Student: The target is a DUF5678 domain-containing protein: MTEKDLLKEELETYETNKSKLIESSLGKFVLIKGKEIVNTFESEKDAINSGFEKFGNVPFLVKKIEEVEQTQNFTSNLIHIPQKQE

The starting nanobody, numbered sequentially along its chain, is: QVQLVETGGGLVQPGGSLRLSCTASGFTISSYNMNWVRQAPGKGLEWLSGITALEGNTYYADSVKGRFTISRDNAKNTLYLQMNSLQPDDTAVYFCAKSPLELVFVAFQLEEFDYWGQGTQVTVSS

This is the structural model for those sequences.
């Protein structure tokens, strides 16, 4: 189960800290490795480049800090998602 | 169904150019990191380039930086690889591949790509 295992710890770290991140950094990008919130950045590019510089090409998370993941609803209404459990 | 279909491969002379296309169905390409990967004869897979979800930032392996350009056309749900200054060692099967996880950056690691196209052959020979 690749998607659920990949970055599972980092996604949990994001969710645990989401309220605090929204309060301080809404609309910015957070770089997360393991349980560590490394930093926030104004752009996706800066966050990704910082991740590569610090960790190399290994799993790390860059995510936009949003209250609601609204852009995904457009996609799910029009796209058949192939990872459903049979 | 998620499906990726590459087209545009073929025979080209050294120094030539070629544009590959990868048409996606079953998902929106701008919502995921998308990648180009190649496999030369008798070699393993080599990640070449990626484009991020949302902001569309592009990244390249050193072997192709400056010669290859990744782009996408969201209206056509299609990923492109423009290949210039091709040399014989660029001969390979070229694949497009989808990273998992919607709307987040995932590092460009081959073992994590969840869907792959069938590949298109590029041959660079005089």
């Amino acid at each position: 189960m690749t998607e659920k295992d990949l970055l599972k710890e980092e996604l949990e770290t994001y969710e645990t800290n989401k309220s605090k991140l929204i309060e301080s950094s809404l609309g910015k990008f957070v770089l997360i490795k393991g349980k560590e919130i490394v930093n926030t950045f104004e752009s996706e590019k800066d966050a990704i480049n910082s991740g590569f510089e610090k960790f190399g090409n290994v799993p790390f998370l860059v995510k936009k800090i949003e209250e609601v993941e609204q852009t995904q609803n457009f996609t799910s209404n029009l796209i058949h998602i192939p990872q459903k459990q049979e | 169904q998620v499906q990726l279909v590459e087209t545009g491969g073929g025979l080209v002379q050294p120094g030539g150019s070629l544009r590959l296309s990868c048409t996606a169905s079953g998902f929106t390409i701008s919502s995921y990191n998308m990648n180009w990967v190649r496999q030369a004869p008798g070699k393993g897979l080599e990640w070449l380039s990626g484009i991020t979800a949302l902001e569309g930032n592009t990244y390249y392996a050193d072997s192709v930086k400056g010669r290859f350009t990744i782009s996408r056309d969201n209206a056509k749900n299609t990923l492109y690889l423009q290949m210039n200054s091709l040399q014989p060692d660029d001969t390979a099967v070229y694949f497009c591949a989808k990273s998992p996880l919607e709307l987040v950056f995932v590092a460009f690691q081959l073992e994590e790509f969840d869907y792959w196209g069938q590949g298109t052959q590029v041959t660079v020979s005089s």

Tutor: Every structure and change in binding here is a computed prediction, not a measurement.

Student: What does Ala107Ser do in the binder's CDR3?

Tutor: It is predicted to improve binding and becomes the current lead. Alanine only grazes the target loop from Asn57 to Phe60, whereas serine rests against its Pro59. Binder Val106 gains a backbone hydrogen bond with target Phe60 and contact with target Leu7, although binder Gln109 loses its packing on target Val58 and Pro59. Serine may help the two backbones pair.

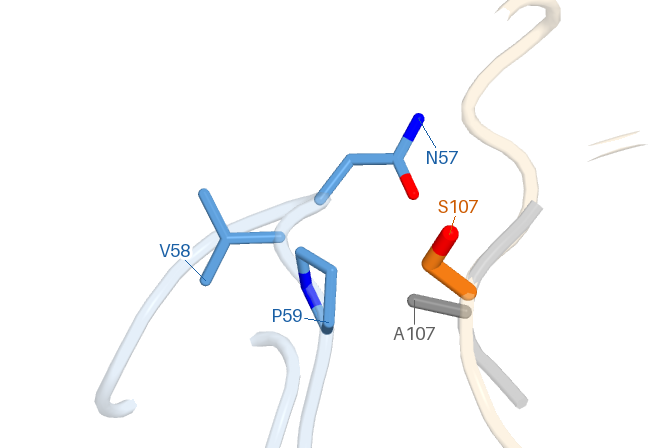
Ala107Ser, with the old side chain gray, the new one orange, and target Asn57, Val58 and Pro59 blue. Here and below, any dashes link polar atoms that lie close in one sampled model; the text goes by what most predictions agree on, which may be fewer bonds.

Student: What about Glu55Asn, in CDR2?

Tutor: It underperforms badly in silico, so Glu55 stays. The glutamate lies against target Phe29 and Glu44 and hydrogen-bonds to the Glu44 backbone. Removing a negative charge near another looks attractive, but those contacts may outweigh the repulsion. The variant cannot be placed reliably, so its own contacts are unknown.

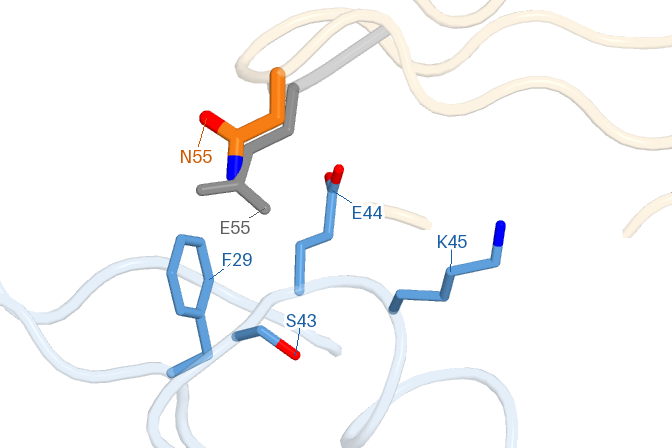
Glu55Asn with target Phe29, Ser43, Glu44 and Lys45.

Student: How does Tyr59Arg fare in the same loop?

Tutor: It is a poorer predicted binder and is dropped. Tyrosine covers Ile48 on a target helix; arginine instead hydrogen-bonds to Asn49 and touches Phe52 of that helix. CDR3 also loses packing against target Leu6 and Asn57. The new contacts apparently do not make up for losing an aromatic ring over the hydrophobic isoleucine.

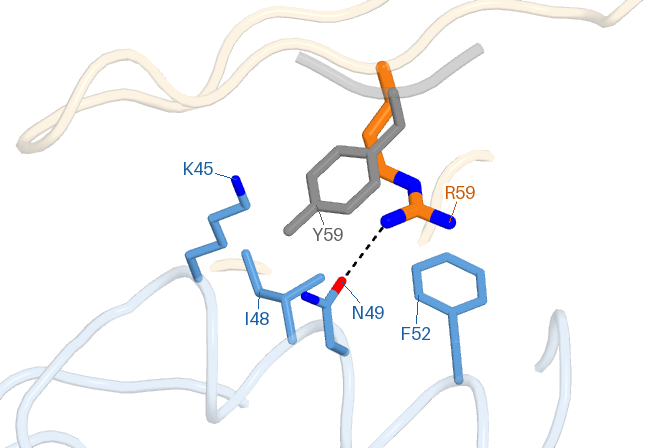
Tyr59Arg with target Lys45, Ile48, Asn49 and Phe52.

Student: And Leu101Trp, in CDR3?

Tutor: That edit is expected to enhance affinity and joins the current lead. Leucine touches both Leu6 and Leu7 in the target's N-terminal helix, while tryptophan touches only Leu7. Some contacts with target Glu44 and Asn57 also disappear. The broad indole may cover Leu7 better, but the contacts alone do not explain the gain.

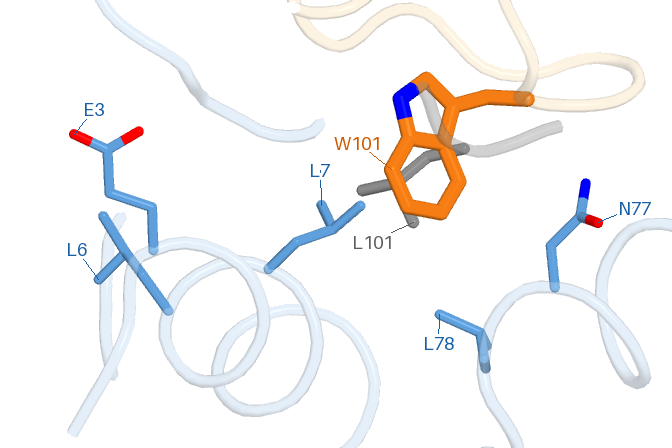
Leu101Trp with target residues including Glu3, Leu6 and Leu7.

Student: What happens with Glu102His+Gln109Tyr, both in CDR3?

Tutor: The pair is predicted to bind far worse, and neither edit is kept. Binder Glu102 and Gln109 hydrogen-bond to the target backbone at Asn73 and Asn57, respectively; their replacements simply lean on target Gln72 and Pro59. Binder Ser107 and Phe108 gain hydrogen bonds, but those from binder Tyr59 to target Asn49 and binder Val106 to target Phe60 vanish. This exchange may be costly, though neither edit can be blamed alone.

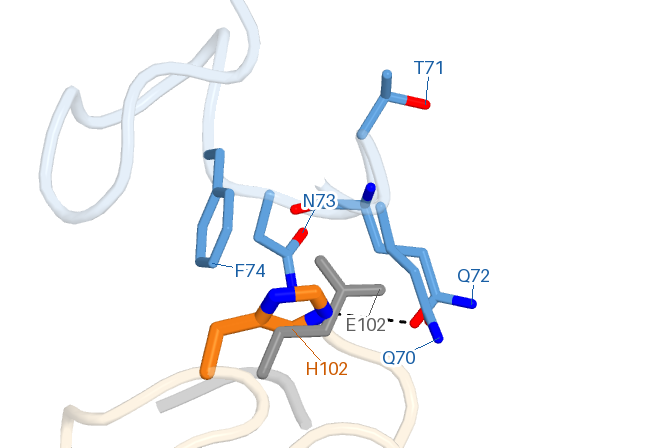
Glu102His beside the target stretch from Gln70 to Phe74.

Student: What does Phe105Met do in the middle of CDR3?

Tutor: It is expected to reduce affinity sharply, so Phe105 remains. The ring sits among target Ile48, Phe52, Phe60 and Val62, and its backbone hydrogen-bonds with that of Val62. No dependable binding arrangement emerges for methionine. Although hydrophobic, its flexible chain probably cannot fill this site as a flat, rigid ring does.

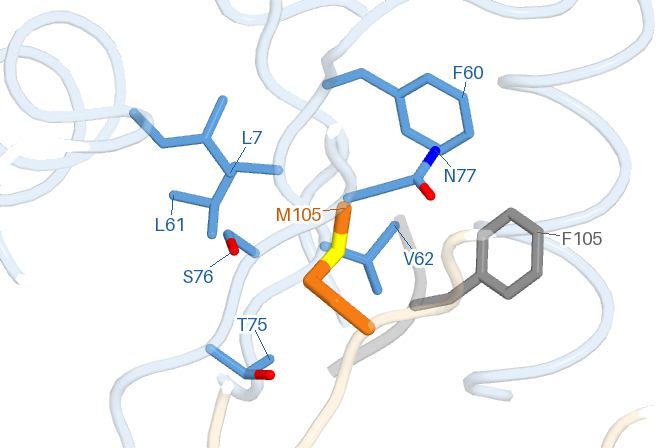
Phe105Met with target residues including Phe60, Leu61 and Val62.

Student: How about Glu55Thr+Val104Trp, spanning CDR2 and CDR3?

Tutor: This is a much poorer predicted binder, and both edits are discarded. In the current lead, Glu55 meets target Phe29 and Glu44, and Val104 rests on target strand residues Leu61 and Lys63. The variant's placement is uncertain. Threonine may be too short or tryptophan too bulky, but this step cannot separate them.

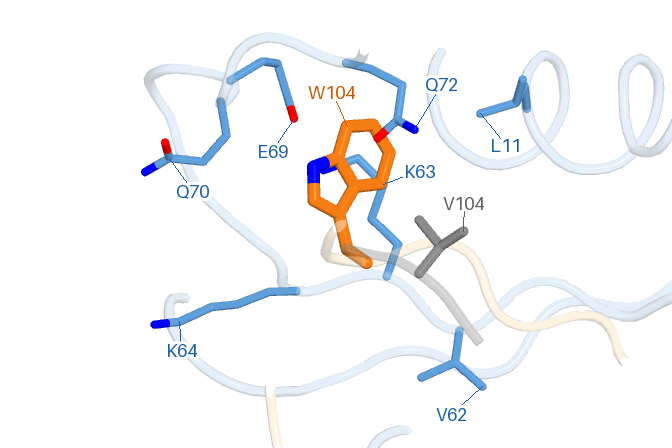
Val104Trp with target residues including Val62, Lys63 and Lys64.

Student: What about Asn57Pro, in the binder's CDR2?

Tutor: It underperforms in silico and is set aside. Asparagine hydrogen-bonds to target Glu44 and touches target Lys45. Proline touches both but has no hydrogen bond to donate. The binder shifts, and its Leu54 and Glu55 gain contacts with target Glu44, which seemingly fail to compensate.

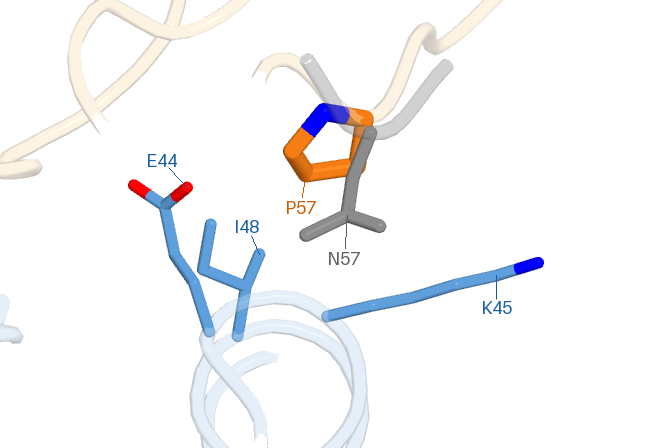
Binder Asn57Pro with target Glu44, Lys45 and Ile48.

Student: Back in CDR3, how does Phe105Tyr compare?

Tutor: It is predicted to impair binding severely, leaving the current lead unchanged. Tyrosine retains contact with target Ile48, Phe60 and Val62, including the backbone bond, but loses target Phe52. Binder Tyr59 also loses its hydrogen bond to target Asn49. The added hydroxyl is probably hard to accommodate in this hydrophobic site.

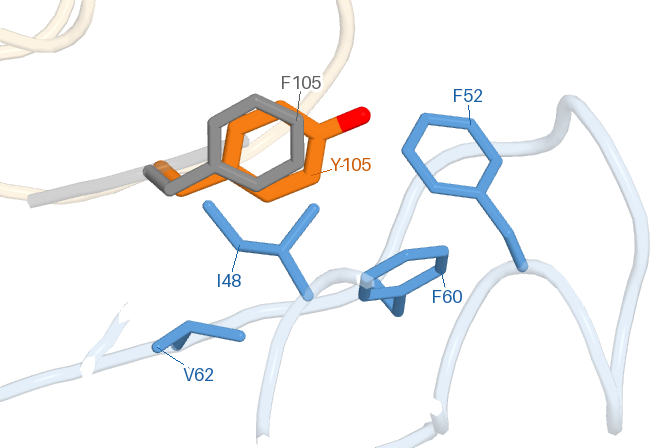
Phe105Tyr with target Ile48, Phe52, Phe60 and Val62.

Student: And Glu112Phe, further along CDR3?

Tutor: It outperforms the current lead in silico and is carried forward. Glutamate only brushes target Glu3, whereas phenylalanine lies against target Leu6 and Pro59. Binder Gln109 also gains packing on target Asn57. A ring plausibly suits this nonpolar surface better than an acid near another acid.

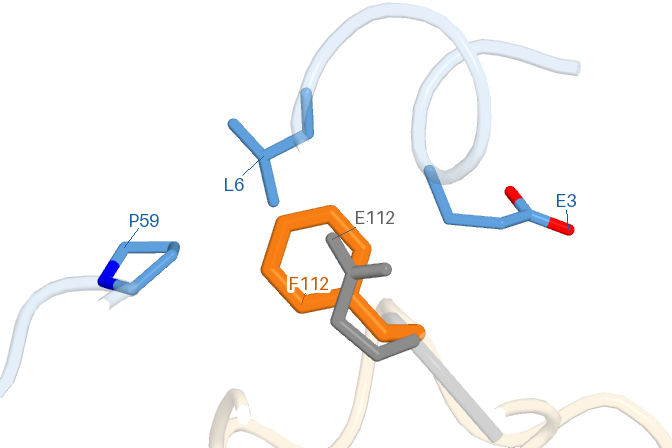
Glu112Phe with target Glu3, Leu6 and Pro59, the old binder overlaid on the new pose.

Student: What comes of Leu54Arg+Tyr115Gln?

Tutor: Together they are predicted to bind better, and both enter the current lead. In CDR2, Leu54 touches target Lys64. Arginine keeps that contact despite the like charge, reaches target Phe29 and forms a salt bridge with target Glu66. Position 115 in CDR3 has no consistent target contact before or after. Arginine offers the more visible explanation, but this step does not isolate it.

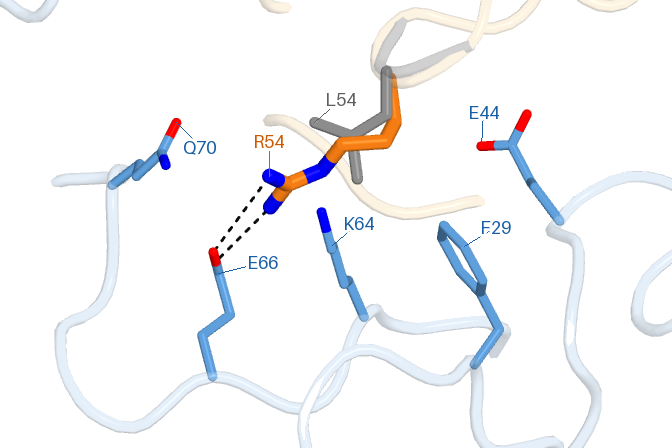
Leu54Arg with target Phe29, Lys64 and Glu66, the old binder overlaid on the new pose.

Student: How does Pro100Gln+Gln109Gly do in CDR3?

Tutor: It is expected to reduce affinity greatly and is not adopted. Position 100 merely skims the target, at Glu3 before and Thr75 after. Glycine gives up the packing and hydrogen bond that Gln109 makes with target Asn57, and the binder moves. Removing proline and adding glycine could also loosen the loop, so either edit may contribute.

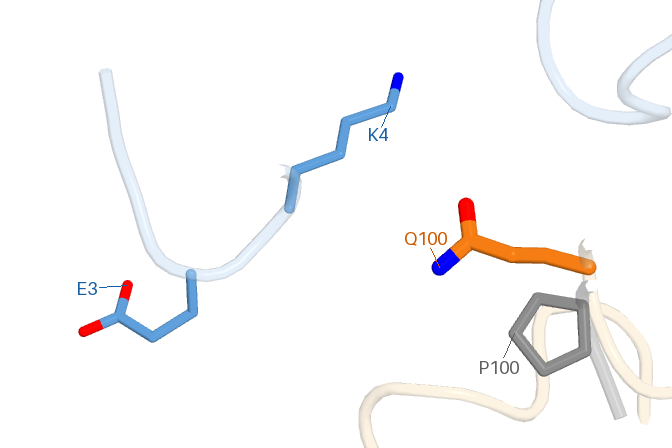
Pro100Gln with target Glu3 and Lys4.

Student: What does binder Asn57Pro do on the current lead as it now stands?

Tutor: Here it is a far poorer predicted binder, so asparagine stays. Proline keeps contact with target Lys45 but loses the hydrogen bond to target Glu44. The binder shifts, its Thr52 losing packing on target Glu44 and its Arg54 on target Phe29. Both proline steps suggest that asparagine helps hold CDR2 in place.

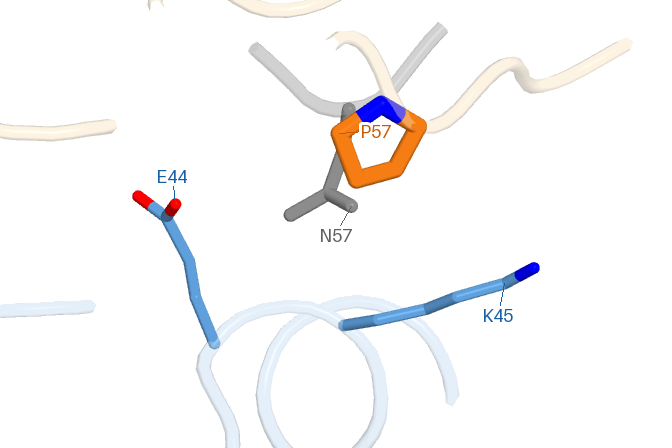
Binder Asn57Pro with target Glu44 and Lys45.

Student: And Arg54Tyr, nearby in CDR2?

Tutor: It underperforms heavily in silico, and Arg54 is retained. Tyrosine still touches target Phe29 and Lys64 but cannot form the salt bridge with target Glu66. Binder Glu55 gains a backbone hydrogen bond to target Glu44, apparently little compensation. This suggests that arginine's charge matters beyond its packing.

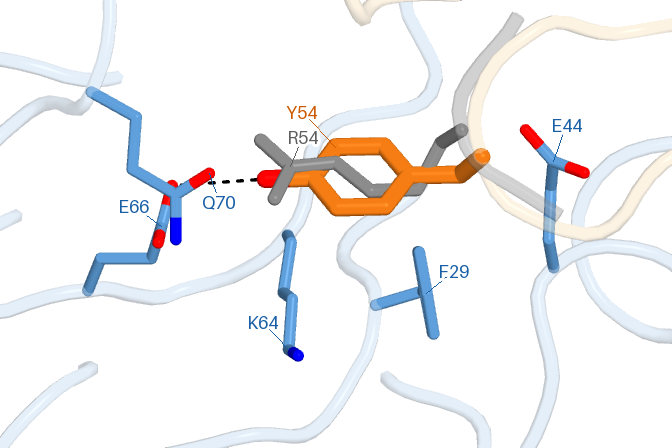
Arg54Tyr with target residues including Phe29, Lys64 and Glu66.

Student: What about Trp101Phe in CDR3?

Tutor: It is predicted to bind much worse, so tryptophan stays. Like the earlier leucine, phenylalanine touches target Leu6 as well as Leu7, so reaching more residues is not necessarily better. Binder Tyr59 loses target Asn49 and Phe52, and binder Val106 loses target Pro59. The larger indole may seat the binder in a way that supports those other contacts.

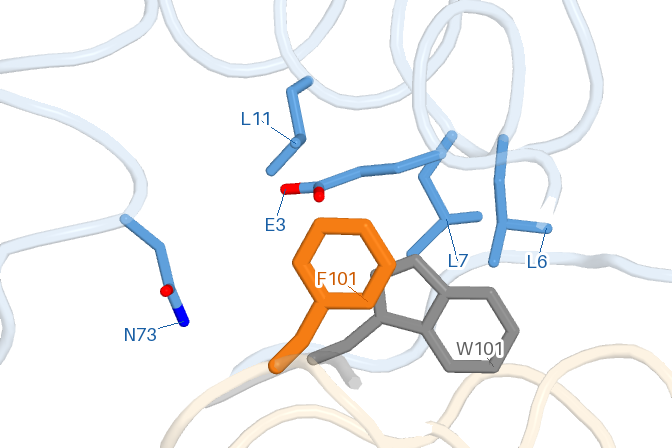
Trp101Phe with target residues including Leu6, Leu7 and Leu11.

Student: How does Glu102Ser fare next door?

Tutor: It is predicted to impair binding and is left out. In the current lead, glutamate touches and hydrogen-bonds to target Thr71, while serine scarcely reaches target Gln72. Binder Glu55 also loses its bond to the backbone of target Glu44. Serine is polar but probably too short for this gap.

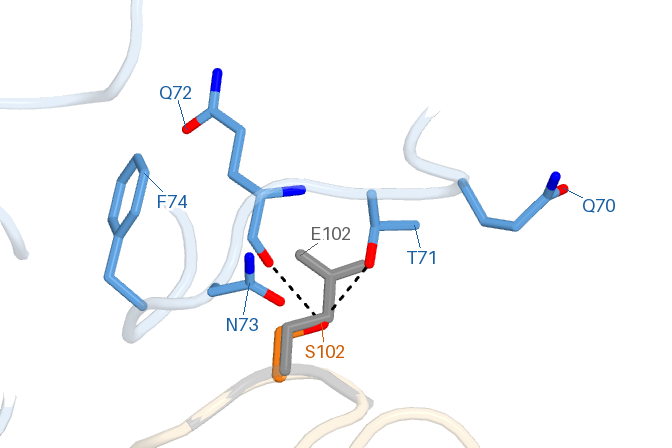
Glu102Ser beside the target stretch from Gln70 to Phe74.

Student: What does Val106Lys do in CDR3?

Tutor: It is expected to reduce affinity substantially and is rejected. Valine rests on target Pro59 and pairs its backbone with target Phe60. The lysine variant has no trustworthy placement, but a long, charged side chain plausibly suits this spot less than a compact, nonpolar one that favors an extended backbone.

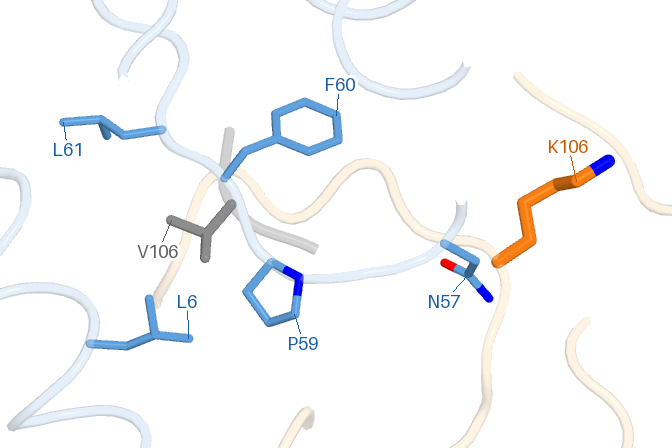
Val106Lys with target Pro59, Phe60 and Leu61, the variant overlaid on the earlier design's pose.

Student: Which design comes out best overall?

Tutor: The one carrying Leu54Arg+Leu101Trp+Ala107Ser+Glu112Phe+Tyr115Gln. It is predicted to bind far better than the start, and its interface is modelled with confidence. Its sequence is: QVQLVETGGGLVQPGGSLRLSCTASGFTISSYNMNWVRQAPGKGLEWLSGITAREGNTYYADSVKGRFTISRDNAKNTLYLQMNSLQPDDTAVYFCAKSPWELVFVSFQLEFFDQWGQGTQVTVSS

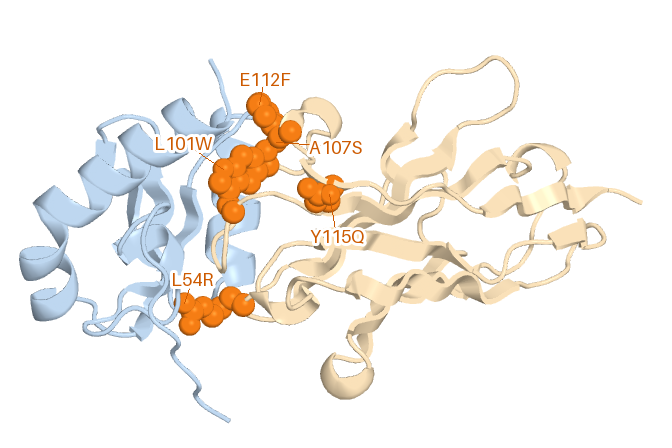
The whole final complex, with the target pale blue, the binder pale orange and side chains that differ from the start as orange spheres.

Student: So what does this target want from a binder?

Tutor: The predictions favor a hydrophobic CDR3 whose backbone pairs with target Phe60 and Val62. At its center are Phe105, a plain aromatic ring, and the compact Val106. Around them, they favor tryptophan at 101 against target Leu7, and serine at 107 and phenylalanine at 112 against target Pro59. Long polar side chains at 102 and 109 supply hydrogen bonds, though 109 is only ever edited alongside another position.

In CDR2, they favor arginine at 54 for target Glu66, glutamate at 55 and asparagine at 57 around target Glu44, and tyrosine at 59 over target Ile48. They argue against methionine or tyrosine at 105, lysine at 106, proline at 57, arginine at 59, smaller side chains at 55, 101 or 102, and giving up the positive charge at 54.